The starting design is a 64-residue minibinder that lies against its target, a DUF4440 domain-containing protein, mainly through an N-terminal loop, a short first helix and a long second helix.

Target sequence: MNRKIWILILIINSTFGFTQTENKNLNSQLEEMKNFFLTGDFENYANYTYPKIIEMMGGKSNMIKVTKQGMTKMKNNGFTFTDLNFKNPSEFLKKENELQCTLTQIIVMETPRGKIESEYTLIGISSDEGQNWTFIDTSGKDKETMLKHFPNLHNEIIIKPKKQKLIE

Starting binder sequence: KKKKPFFLFPPFGFAFYLAFDEDDDEDDPDEIKEIKKDLRKFLKKVAKESAKDLGEEFLEAYGI

In the loop, binder F6 rests against target K141, M146, H149 and F150. The first helix sets F14 among target F81, I107, M109, S118 and Y120, and the second runs from target R113 past F79 to K65. All structures are computed models of the complex, and the binding outcomes are predicted from them, not measured. Each mutant is compared with the template, the best design up to that point. Mutated positions always belong to the binder.

K3R/F12Y alters a lysine with no stable target contact and a first-helix ring lying on target V66, T67 and G70. The pair has no appreciable effect on predicted binding. Y12 hydrogen-bonds to the backbone of target G70, a gain perhaps offset by lost packing on V66.

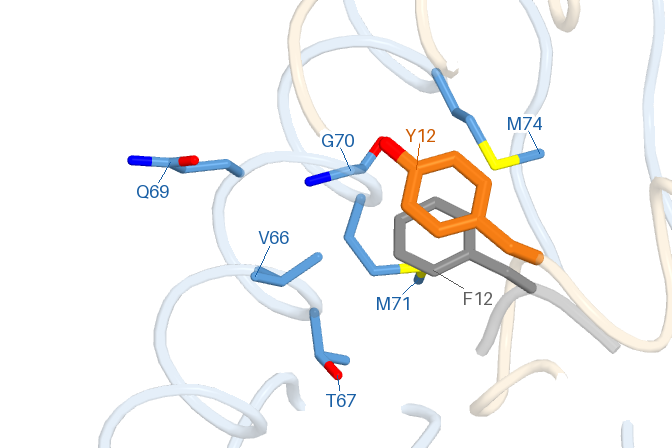
F12Y near target V66, T67 and G70, with the old side chain gray, the new one orange and target residues blue. Only one of the repeated predictions is pictured each time, with dashes for its possible hydrogen bonds; the text counts only contacts that most of the models share.

F12L/G13N replaces the same ring and the adjacent glycine, whose backbone bonds to target S139. Predicted binding essentially stays put. L12 retains the ring's partners and N13 also bonds to S139, suggesting an even exchange.

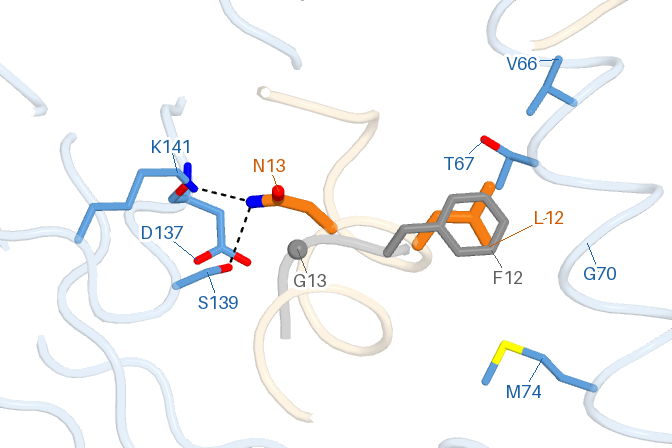
F12L/G13N with target V66, T67, G70 and S139.

F6L/D53S shrinks the loop ring on target K141, M146, H149 and F150 and removes a second-helix salt bridge to target K65. In the model, the change seems to do nothing. L6 reaches only target H149, while S53 keeps a backbone bond to target N62, so the lost contacts may be dispensable here.

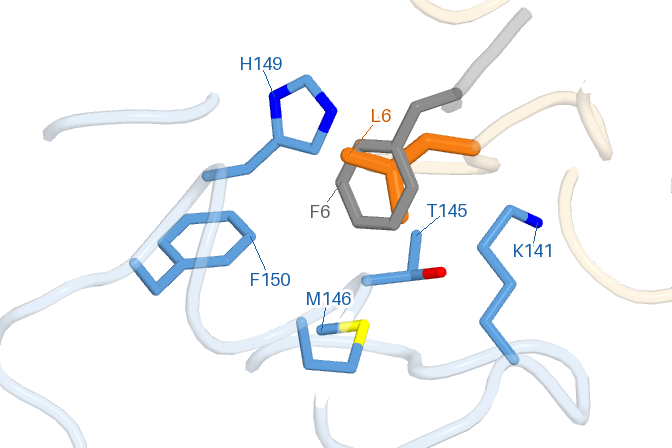
F6L with target K141, M146, H149 and F150.

P5Y/F14Y changes a loop proline whose backbone bonds to target K141, and the ring lodged by target I107, M109 and Y120. The predicted effect is null. Y5 only grazes K141, and Y14 bonds to target S118 and S139 but leaves M109, so gains and losses may cancel.

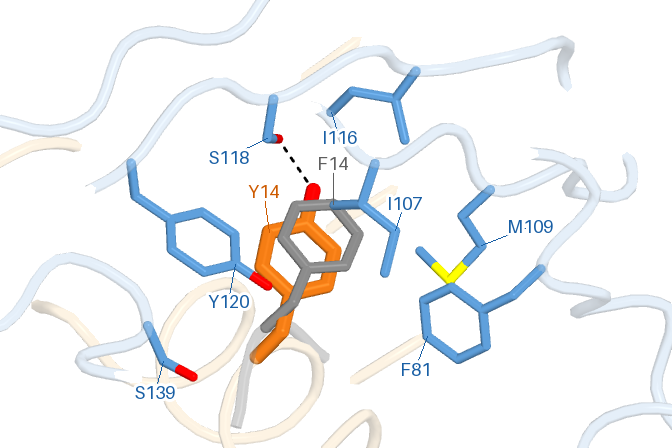
F14Y with target I107, S118, Y120 and S139.

P10V/P11G removes the prolines at the start of the first helix, which touch target Y45 (P10) and F37 and M71 (P11). For modeled binding, this is inconsequential. V10 extends to target F37, L84 and D137, possibly compensating for the faint contacts of G11.

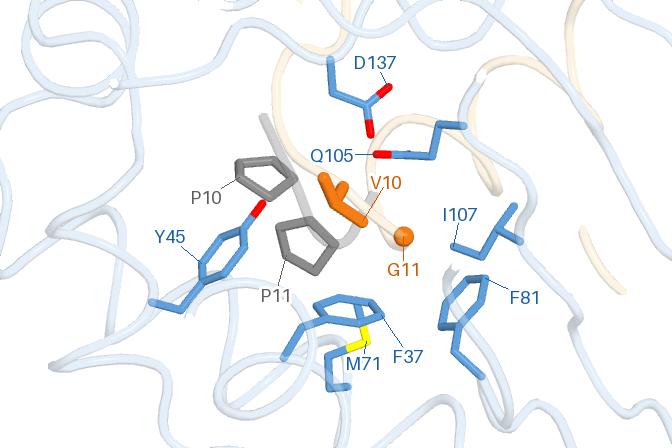
P10V/P11G with target F37, Y45, M71 and D137.

F6Q/G55N replaces the ring by target M146 and F150 and a loop glycine that skims target M56 and G58. It leaves predicted binding about level. Q6 has no stable partner, whereas N55 lies on M56 and bonds to its backbone. Again, F6 appears replaceable.

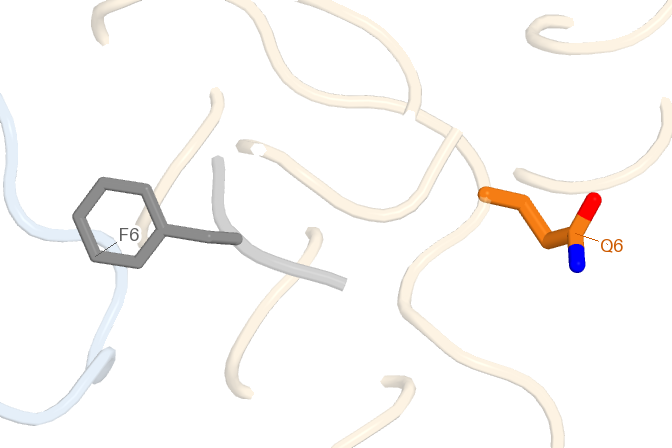
F6Q, with the old binder superimposed on the new pose.

F12L/Y17S changes first-helix rings that touch target V66, T67 and G70 (F12) and S139, G140 and K162 (Y17). It pushes predicted binding sharply upward and becomes the template. L12 keeps its predecessor's contacts, and S17 bonds to the backbone of target S139. A small polar residue may suit this loop better than a ring. Since F12L/G13N is neutral, Y17S is the likelier contributor, but neither mutation is tested alone.

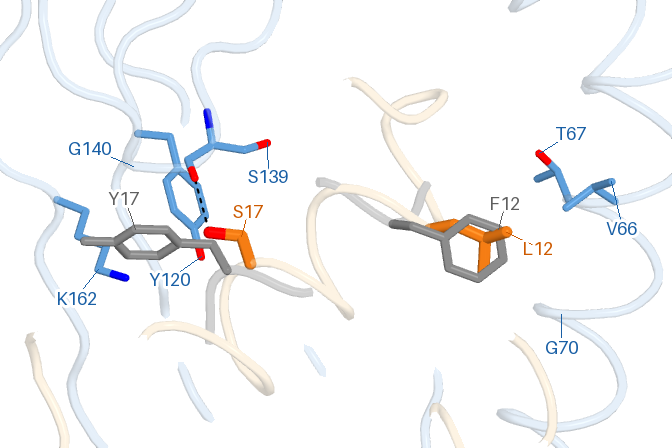
F12L/Y17S with target V66, T67, G70, S139, G140 and K162.

F42V trims a second-helix ring that now lies on target M74, N77 and F79. The change seems to help in the model and is carried forward. V42 touches target K73, M74 and N77, and binder L18 and L39 gain contact with target M109, suggesting that the smaller side chain lets the helices settle closer.

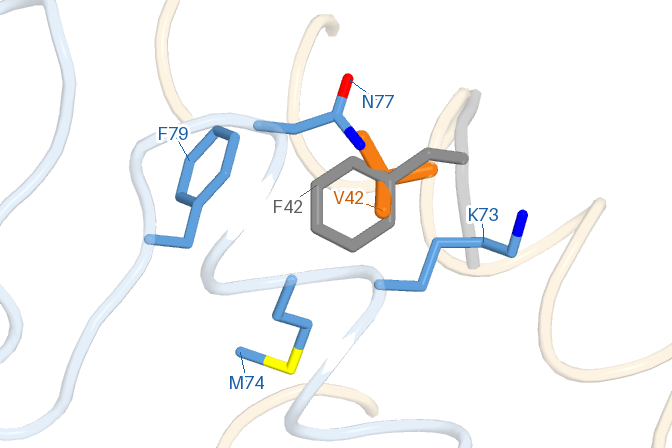
F42V with target K73, M74, N77 and F79.

E31Q neutralizes a second-helix glutamate resting on target L166. The computed effect is negligible, and E31 stays. Q31 keeps that contact and adds a bond to the backbone of target R113, which may merely replace a bond to water.

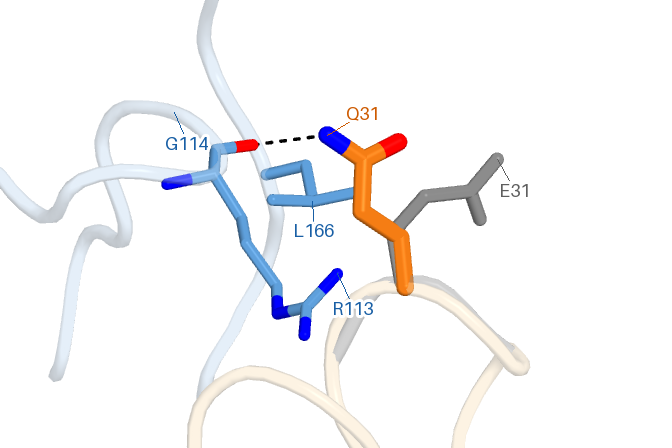
E31Q with target R113, G114 and L166.

P10N replaces the loop proline on target Y45. For predicted binding, this is beneficial, and the mutant becomes the template. N10 hydrogen-bonds to target T67, while binder F7 gains target T145, binder F9 gains target I53, and the L8 backbone bonds to target S139. The new polar contact and a reseated loop probably both contribute.

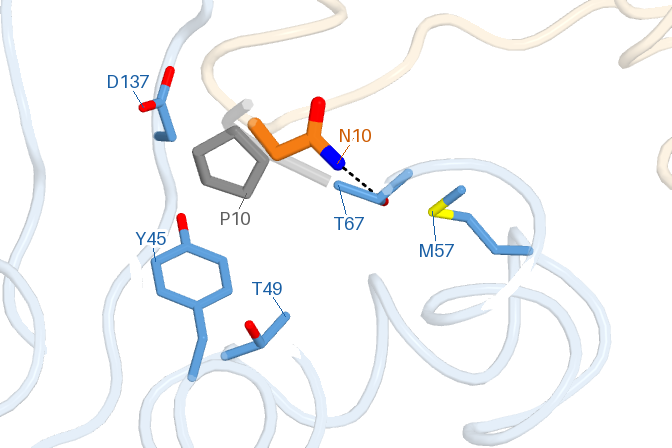
P10N with target Y45, T67 and D137.

L39Y enlarges a second-helix leucine set against target F79 and M109. It greatly weakens predicted binding. Y39 has the same partners, so local contacts do not explain the loss. Its bulk may disturb the fit farther away, where the binder loop loses contacts with target T138, S139 and T145.

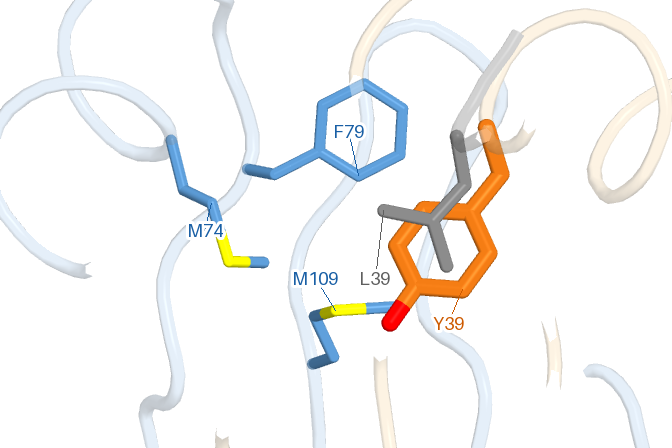
L39Y with target M74, F79 and M109.

V42R puts a long, charged side chain where valine meets target K73, M74, N77 and F79. It drives predicted binding steeply downward. The pose shifts, R42 lies on target F79 and P112, and binder N10 and S17 lose their bonds to target T67 and S139. Arginine probably fits poorly on a partly nonpolar patch bordered by lysine.

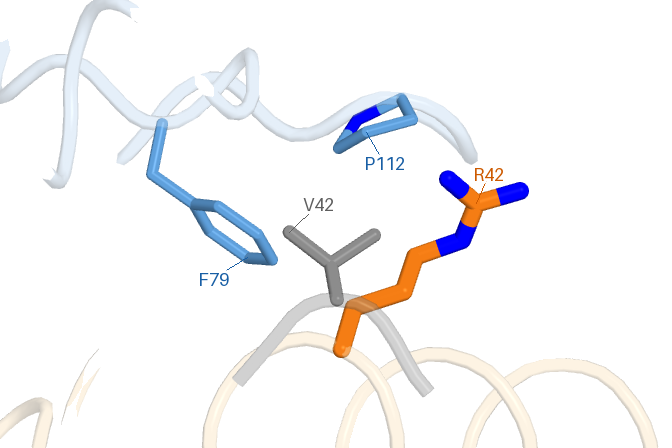
V42R with target F79 and P112, the old binder superimposed on the new pose.

F9M replaces a loop ring now surrounded by target I53, M56, T138, M146, H149 and F150. The change seems to hurt in the model. M9 no longer reaches M56 or H149, suggesting that a flexible chain fills this hydrophobic site less well than a broad ring.

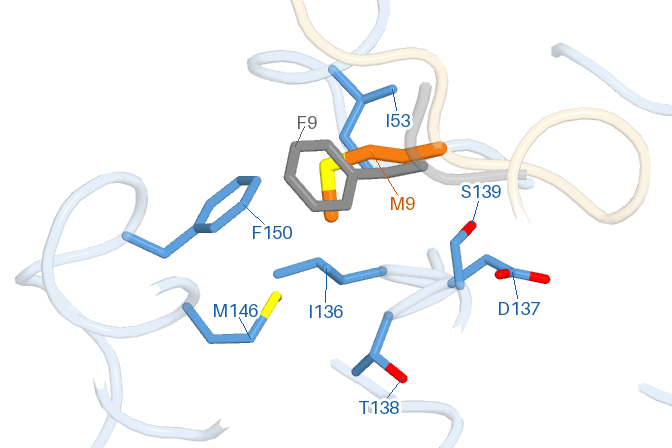
F9M with target I53, T138, M146 and F150.

N10F/D53Y replaces the asparagine bonded to target T67 and the aspartate paired with target K65. The predicted effect is unfavorable. F10 lies against target F37, L84, I107 and D137, and Y53 against target N62, K65 and V66. The added packing apparently fails to repay the lost hydrogen bond and salt bridge, though the two mutations cannot be separated.

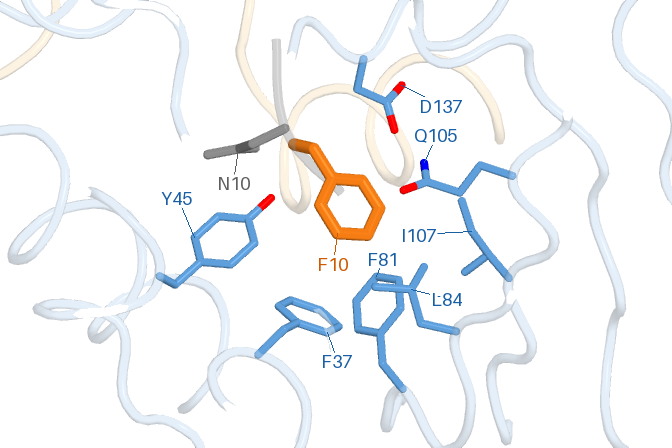
N10F with target F37, L84, I107 and D137.

G13S adds a small side chain where the first helix now only brushes target S139. For modeled binding, this is very harmful. S13 bonds to S139, but binder F7 loses target K141, T145 and H149. The new bond may come at the price of displacing the loop.

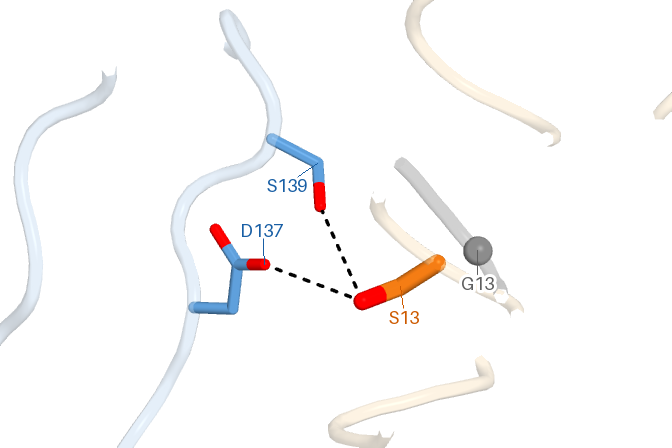
G13S with target D137 and S139.

N10Y exchanges the asparagine bonded to target T67 for a ring. It weakens predicted binding severely. Y10 meets target T49, I53 and D137 and bonds to T67 through its backbone, while binder F7 loses target K141 and T145. As in N10F/D53Y, bulk here appears to rearrange the loop.

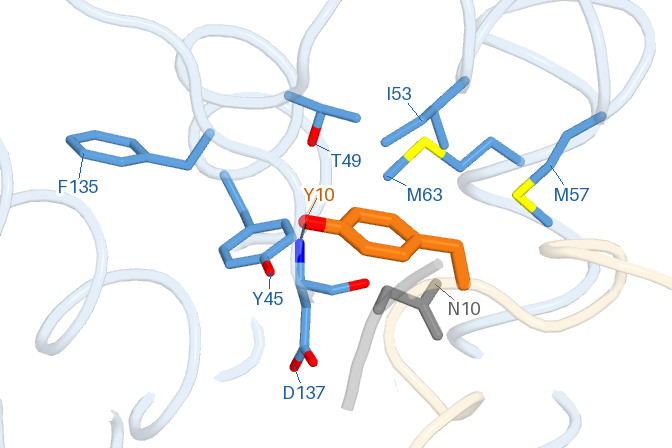
N10Y with target T49, I53 and D137.

G13Y places a ring at the glycine beside target S139. It moves predicted binding downward. Y13 reaches target M57, but binder L8 loses its bond to S139 and binder D21 its salt bridge to target K141. Size alone cannot explain this position, since serine fares worse and asparagine is tolerated alongside F12L in the starting design.

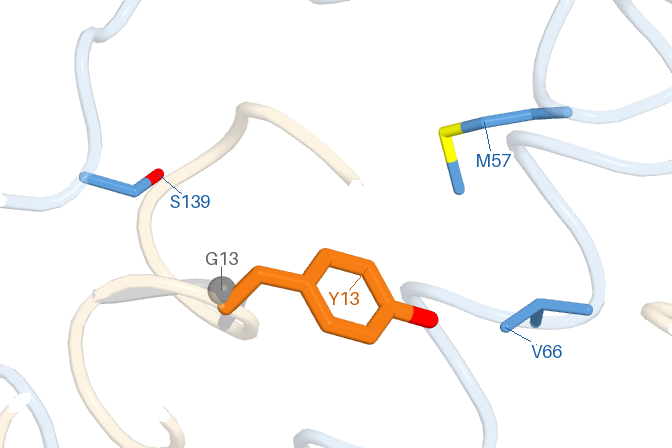
G13Y with target M57, V66 and S139.

The best design overall is P10N/F12L/Y17S/F42V. It is predicted to bind far better than the starting design, and its interface is modeled with confidence.

Final binder sequence: KKKKPFFLFNPLGFAFSLAFDEDDDEDDPDEIKEIKKDLRKVLKKVAKESAKDLGEEFLEAYGI

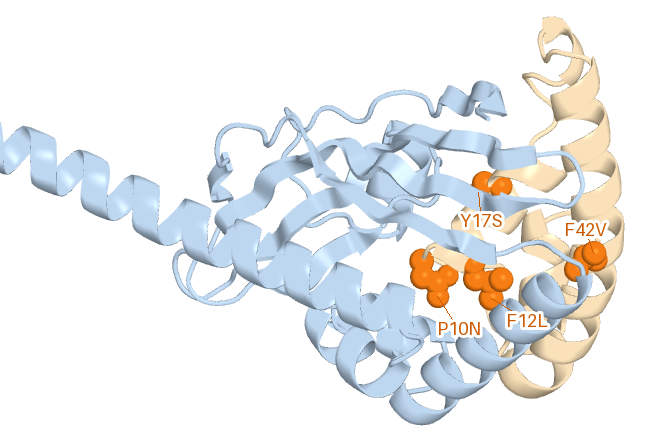
The final complex, with the target pale blue, the binder pale orange and side chains that differ from the start as orange spheres.

The predictions favor a binder with aromatic anchors and compact residues around them. F9 fills the site formed by target I53, M146, H149 and F150, while F14 lies by target I107 and Y120. Positions 10 and 17 do best with small polar side chains, asparagine bonding to target T67 and serine to target S139 and K141. Modest aliphatic residues suit position 12, by target G70, and positions 39 and 42, along target M74, F79 and M109. Binder acids at 21, 24, 34, 38 and 53 pair with target K141, K162, R113 and K65, although their individual value is not established. In this setting, the predictions favor keeping glycine at 13 and the ring at 9, and avoiding aromatics at 10, tyrosine at 39, and phenylalanine or arginine at 42.